Edits to a minibinder against holo-[acyl-carrier-protein] synthase

The target was holo-[acyl-carrier-protein] synthase from Verrucomicrobiota.

Target sequence: MDNLNNIPFVVGVGIDIVDVARIQKLLLNHEESFLERTFTQAEIDYCKKFTNQAQHFAARFAAKEAMVKALGTGFVGNITLKSVSVENQSDTSAPIAVLDNFATKRMNELGATKMLISLTHLKDYAQAIAILSK

Starting binder: SDEEFNEVWDRIDKAMESGKELSKEDIVKIALKVVEELIDDPEELEKMKKKIYKSGKLSSTYHGFILDVFADDN

This is the structural model for those sequences.
Amino acid sequence: MDNLNNIPFVVGVGIDIVDVARIQKLLLNHEESFLERTFTQAEIDYCKKFTNQAQHFAARFAAKEAMVKALGTGFVGNITLKSVSVENQSDTSAPIAVLDNFATKRMNELGATKMLISLTHLKDYAQAIAILSK
Amino acid sequence: SDEEFNEVWDRIDKAMESGKELSKEDIVKIALKVVEELIDDPEELEKMKKKIYKSGKLSSTYHGFILDVFADDN
């Protein structure tokens, strides 16, 4: 049995940068299909509160891609972009990662208990980092 | 178009639900077959095939691939 001194604290890292113009085109050309396949209803409801919706969707998309990369799943059939989502804490408005049962199972298989995210957006770009830790 | 976008996505999801891991080449083949089945105009078909091959070389995820190919398509 490995002791705790030999187990790395960080077991996965992902980063992604998203062009807001690309998200804007998807919202213009394929809104229903793009949103339904990519975001949870909670994420859609949150992002639609803002007049600059594309920037907020781009930030969440970057976070989802970063989280999938941190899980190291590649293209496992039961983990999709909806399996990892961003919600905001009611008290701080801080973004937090929310994983479905499949993504949580993968996280636990890697020996991790937490998915930590940070995301930001500017006019033209959004970026996110995801850290999978014990 | 939305029909092509949805059909490509649906076929990839179905293939992955079977437990198979798909290579970039498998995903490109799926997308090519869909556009060949759905696009009648030879000029439009060739433009879409070029997008599929270009995105297939550059994309690191299948989500990115699908979104890149269809971002500008109505």

All structures and binding effects here are model predictions, and experiments might show otherwise.

By the model's reckoning, the Asp2→Leu variant was a weaker binder than the starting sequence, which remained the working design (the best so far). Asp2, in the binder's first helix, had hydrogen-bonded to target His30, whereas leucine only grazed His30 and Ser33. Binder Ala71 gained contact with target Arg22, but this apparently did not offset the lost polar bond.

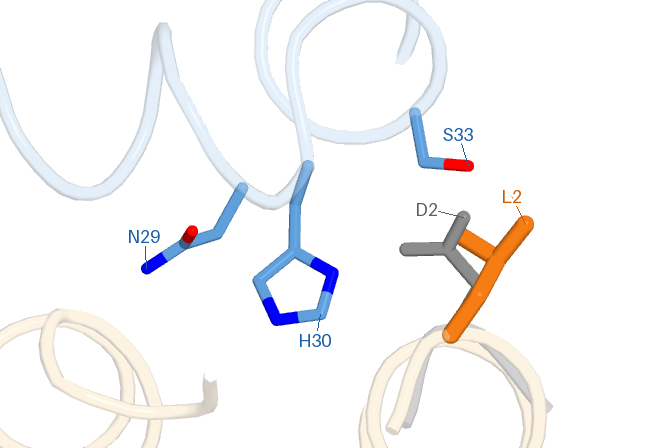
Asp2→Leu near target Asn29, His30 and Ser33, with the old side chain gray, the new one orange and target residues blue. These views use one predicted model apiece and draw its polar contacts as dashes; some don't hold up in repeat predictions, and the text doesn't count them.

The predicted binding outcome for Phe5→Trp + Asn74→Tyr, relative to the working design, was a loss. Binder Phe5 had rested against target His30 and Ser33, while the terminal Asn74 had only brushed target Asn29. The variant could not be placed reliably. Tryptophan may have been too bulky, but the edits were not separated.

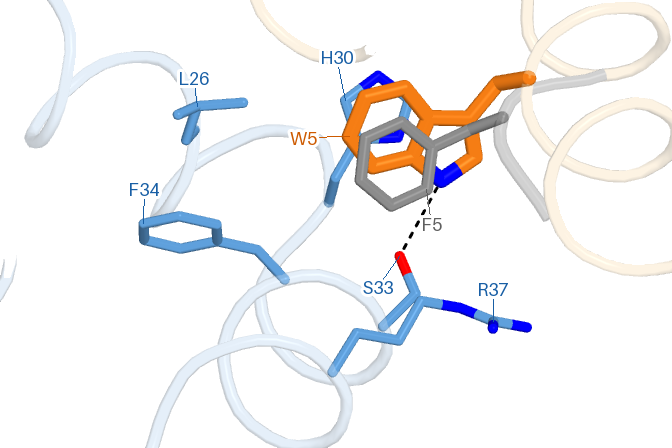
Phe5→Trp with target Leu26, His30, Ser33, Phe34 and Arg37.

The His63→Pro + Gly64→Arg variant was predicted to engage the target more strongly, and it became the working design. Near the start of the binder's fourth helix, His63 had lain against target Leu81, and Pro63 reached Phe61 and Phe75 as well. Proline is nonpolar and often tolerated in a helix's first turn. Gly64 had scarcely met target Glu65, whereas Arg64 formed a salt bridge with target Asp16 and a hydrogen bond to the Ile17 backbone. Either edit could have supplied the gain.

Nearby, binder Leu67 exchanged target Phe34 for Arg22 and Ile23, binder Ala71 reached Arg22, and binder Phe70 lost its backbone hydrogen bond to target His30.

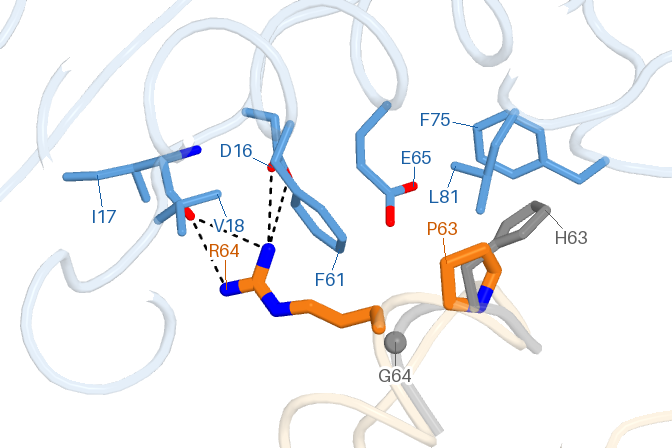
His63→Pro + Gly64→Arg with target Asp16, Ile17, Val18, Phe61, Glu65, Phe75 and Leu81.

The binder bearing Phe70→Leu was predicted to underperform the working design by a wide margin. Phe70, in the fourth helix, had made only glancing contact with target Leu26 and His30, and the variant had no dependable bound arrangement. Such light contacts did not explain the loss, though the ring may have supported the binder's own fold.

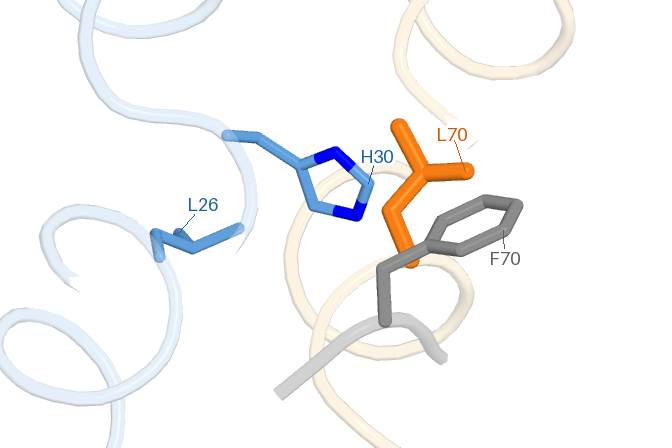
Phe70→Leu beside target Leu26 and His30.

In the model, the Asp68→Asn variant was a much weaker binder than the working design. Asp68, also in the fourth helix, had formed a salt bridge with target Arg22, and the variant's position on the target was uncertain. Asparagine keeps roughly the same shape without the charge, suggesting that the charge mattered.

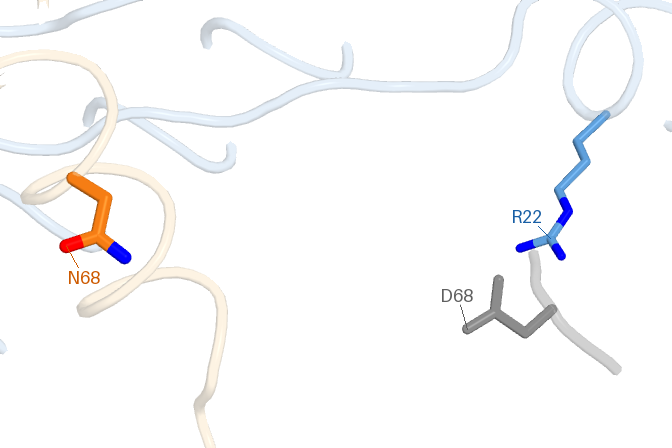
Asp68→Asn near target Arg22, overlaid on the earlier pose.

For Tyr62→Phe + Asp68→Asn, the computed outcome against the working design was a large loss. Binder Tyr62 had leaned on target Phe75, and binder Asp68 had paired with target Arg22. No reliable complex emerged. Since Asp68→Asn alone had fared similarly, this design revealed little about the tyrosine hydroxyl.

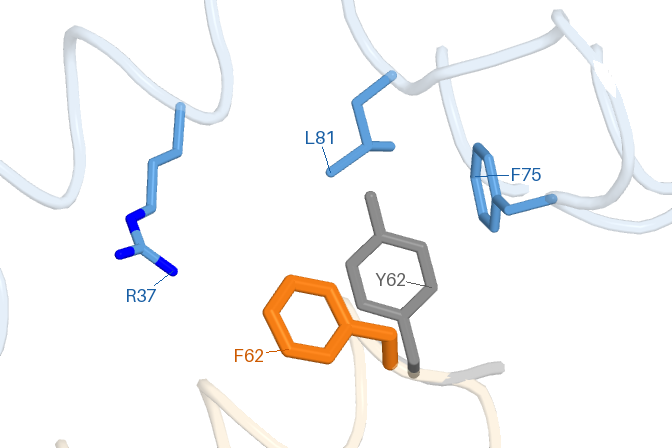
Tyr62→Phe with target Arg37, Phe75 and Leu81.

The Trp9→Glu variant was expected to engage the target far less strongly than the working design did. Trp9, in the first helix, had nestled against target Phe34, Arg37 and Leu81, and the model could not settle the variant's placement. Although glutamate could in principle pair with Arg37, this site seemed to need a broad, largely nonpolar surface.

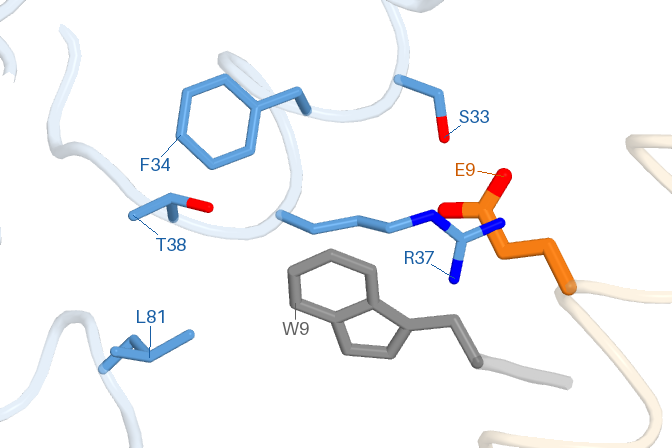
Trp9→Glu, overlaid on the earlier pose, with target Ser33, Phe34, Arg37, Thr38 and Leu81.

The binder bearing Asp13→Glu outperformed the working design in the prediction and replaced it. Both acids at this first-helix position formed a salt bridge with target Arg37, so the contacts alone did not explain the gain. Glutamate's longer reach may have improved the geometry, and it also suits helices better than aspartate.

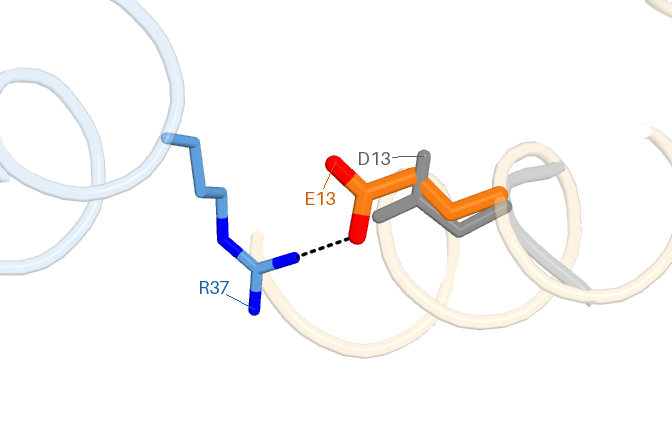
Asp13→Glu beside target Arg37.

As modelled, the Asn6→Gln + Pro63→Glu variant was a far weaker binder than the working design, and it adopted a different pose. Binder Asn6 had hydrogen-bonded to target Ser33 and Arg37, but Gln6 held no consistent contact. Glu63 formed a salt bridge with target Arg22 in place of proline's packing against Phe61, Phe75 and Leu81. A charge probably suited that hydrophobic patch poorly, although either edit could have contributed.

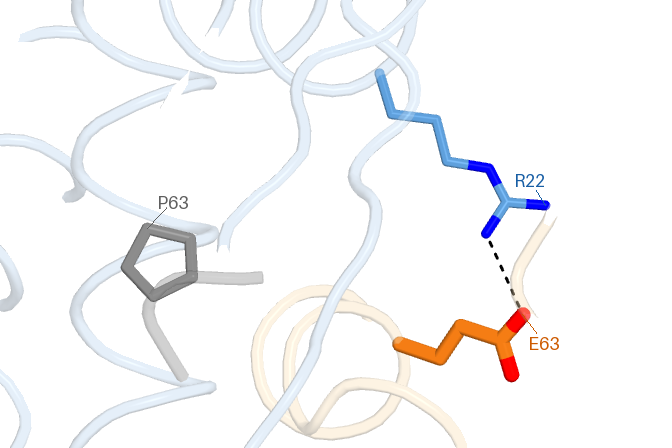
Pro63→Glu near target Arg22, with the old binder overlaid on the new pose.

Against the working design, the predicted result of Asp2→Glu + Ser18→Ala was a loss. Binder Glu2 kept the hydrogen bond to target His30 and added one to Ser33, while binder position 18 had no lasting target contact with either residue. Binder Asp72 also gained a salt bridge with target Lys25, and binder Asp73 a hydrogen bond to His30. These additions left the decline unexplained.

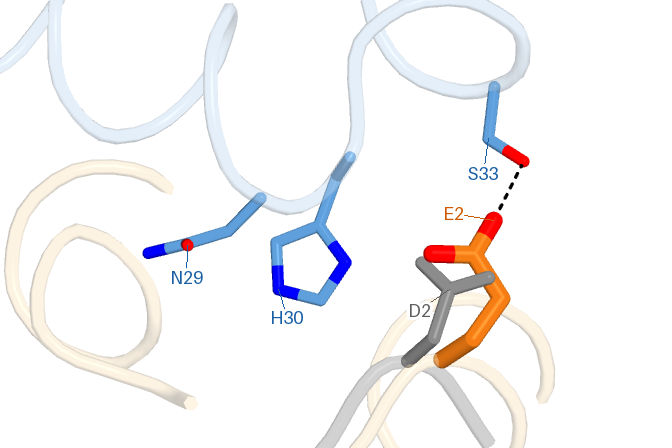
Asp2→Glu with target Asn29, His30 and Ser33.

The Glu13→Ile variant engaged the target much less strongly than the working design did, according to the model. The binder's salt bridge from position 13 to target Arg37 disappeared, and isoleucine merely skimmed target Thr80. New packing of binder Asn6 on Arg37 and binder Met16 on target Phe75 did not compensate. The position appeared to want an acid, with glutamate the best residue tried.

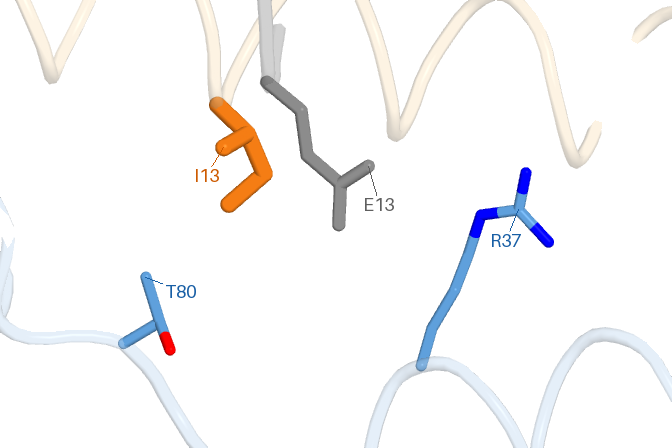
Glu13→Ile with target Arg37 and Thr80.

The binder bearing Asp2→Glu + Asn6→Gln was computed to fall far short of the working design. Binder Asp2 had hydrogen-bonded to target His30, and binder Asn6 to target Ser33 and Arg37. The variant could not be positioned with confidence. Both edits lengthened a side chain without changing its functional group, so these bonds may have depended on precise reach.

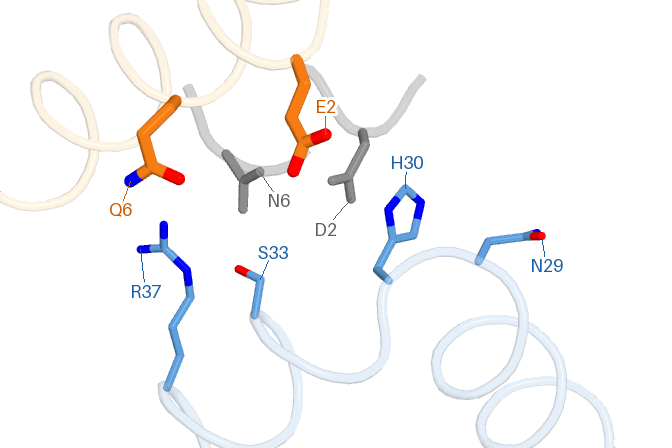
Asp2→Glu + Asn6→Gln, overlaid on the earlier pose, with target Asn29, His30, Ser33 and Arg37.

By the model's estimate, the Ser1→His + Ala71→Ser variant was a much weaker binder than the working design. Binder Ser1 had lain at the fringe of target His30, while Ala71, in the fourth helix, had sat against target Arg22 and Leu26. No trustworthy placement was found. A hydroxyl may have been unwelcome beside Leu26, but the terminal edit could equally have been responsible.

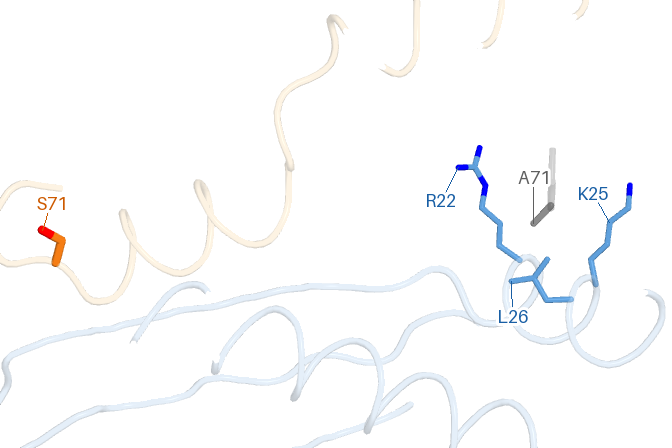
Ala71→Ser, overlaid on the earlier pose, with target Arg22, Lys25 and Leu26.

The modelled binding outcome for Ser1→Ile, compared with the working design, was a large loss. The variant's binding mode was unresolved, which the faint contact between binder Ser1 and target His30 did not explain. Serine often caps the start of a helix, a role that isoleucine fills poorly.

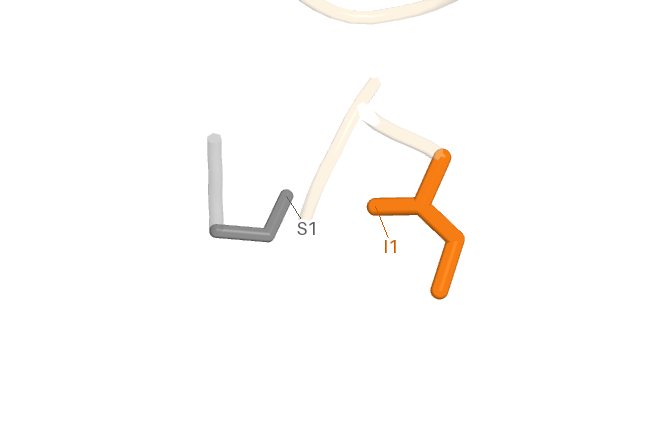
Ser1→Ile, overlaid on the earlier pose, with no target residue close enough to draw.

The Met16→Val + Glu21→Val variant was predicted to engage the target more strongly than the working design, and it was carried forward. Met16, in the binder's first helix, had rested on target Val76, whereas Val16 made a backbone-to-backbone hydrogen bond with target Gly77. The shorter side chain may have let the main chains approach. Binder loop position 21 made no persistent target contact before or after, and binder Ala71 gained packing against target Lys25. Neither edit was tested alone.

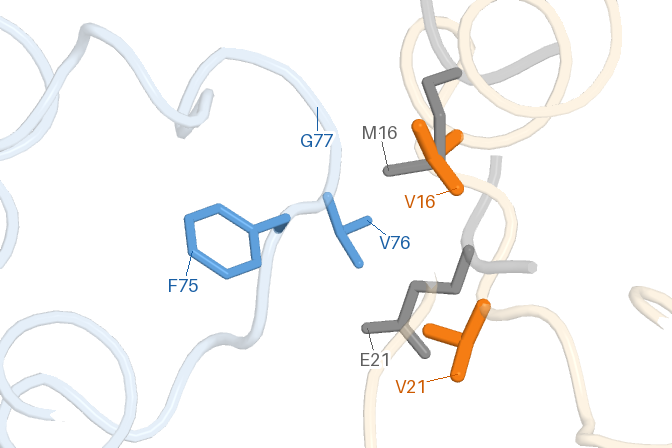
Met16→Val + Glu21→Val with target Phe75, Val76 and Gly77.

In the prediction, the binder bearing Asp2→Glu + Leu67→Val greatly underperformed the working design. Binder Asp2 had bonded to target His30, and Leu67, in the fourth helix, had fitted among target Arg22, Ile23, Leu26 and Phe61. The variant lacked a credible bound arrangement. Valine is shorter and less favorable in helices, and it may have left this site underfilled.

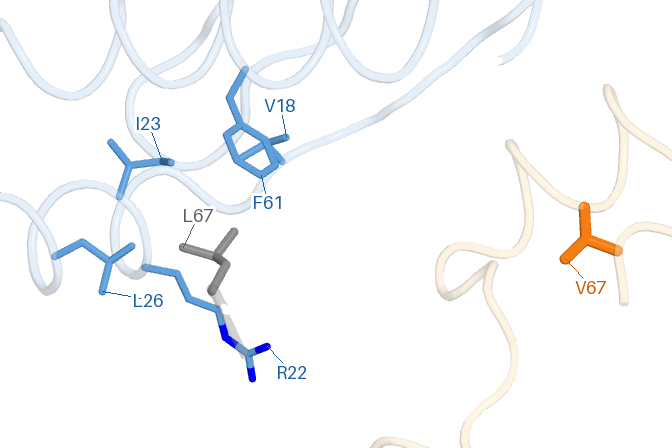
Leu67→Val, overlaid on the earlier pose, with target Val18, Arg22, Ile23, Leu26 and Phe61.

The Asp2→Glu variant was, by the model's reckoning, a weaker binder than the working design. Binder Glu2 again hydrogen-bonded to target Ser33 as well as His30, so lost contacts were not the explanation, though its greater flexibility may have carried a cost. The loss was smaller than with Asp2→Glu + Leu67→Val, implicating the valine in that larger decline.

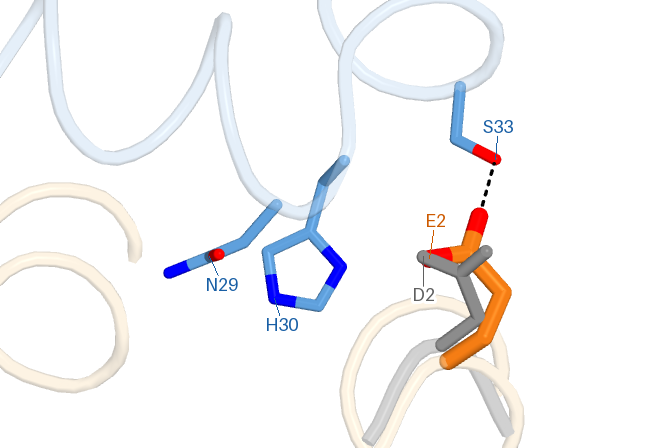
Asp2→Glu beside target Asn29, His30 and Ser33.

For Ser1→Lys, the expected binding outcome relative to the working design was a large loss. Binder Ser1 had hardly reached target His30, yet the variant could not be reliably placed. Histidine, isoleucine and lysine at this position had all accompanied large losses, consistent with a helix-capping role for serine, although the contacts did not establish one.

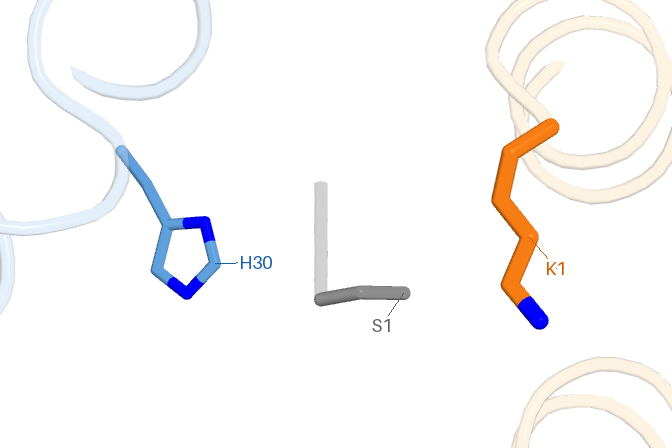
Ser1→Lys near target His30, overlaid on the earlier pose.

The best design overall carried Asp13→Glu + Met16→Val + Glu21→Val + His63→Pro + Gly64→Arg. It was predicted to bind far better than the starting binder, with a confidently modelled interface.

Final binder: SDEEFNEVWDRIEKAVESGKVLSKEDIVKIALKVVEELIDDPEELEKMKKKIYKSGKLSSTYPRFILDVFADDN

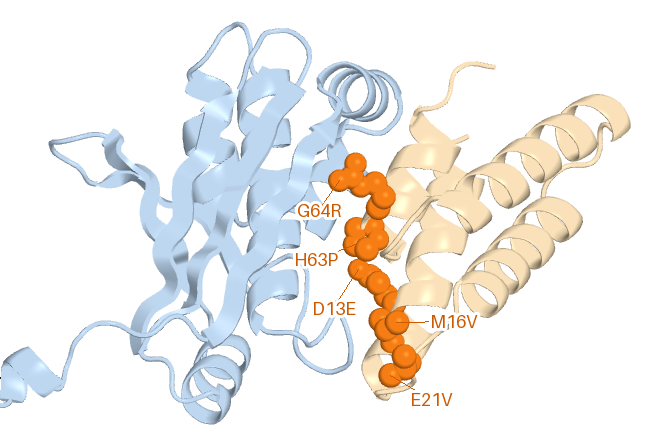
The final complex, with the target pale blue, the binder pale orange and side chains that differ from the start as orange spheres.

The predictions favored an interface carried by the binder's first and fourth helices. In the first, they favored Asp2 at target His30, aromatic Phe5 and Trp9 against target Phe34 and its neighbors, and Asn6, Asp10 and Glu13 around target Arg37. Val16 accompanied a backbone bond to target Gly77. In the fourth, they favored Tyr62 on target Phe75, nonpolar Pro63 against target Phe61, Phe75 and Leu81, and Leu67 and Ala71 beside target Leu26. Complementary charges flanked this packing, with binder Arg64 at target Asp16 and binder Asp68 at target Arg22. Support for several of these choices came only from paired edits or modelled contacts.

The predictions disfavored removing the binder's acids at positions 13 and 68, placing charge on the hydrophobic patches, shortening Leu67 and lengthening the polar side chains near the binder's N-terminus. They also favored keeping binder Ser1 and Phe70, even though both made little contact with the target.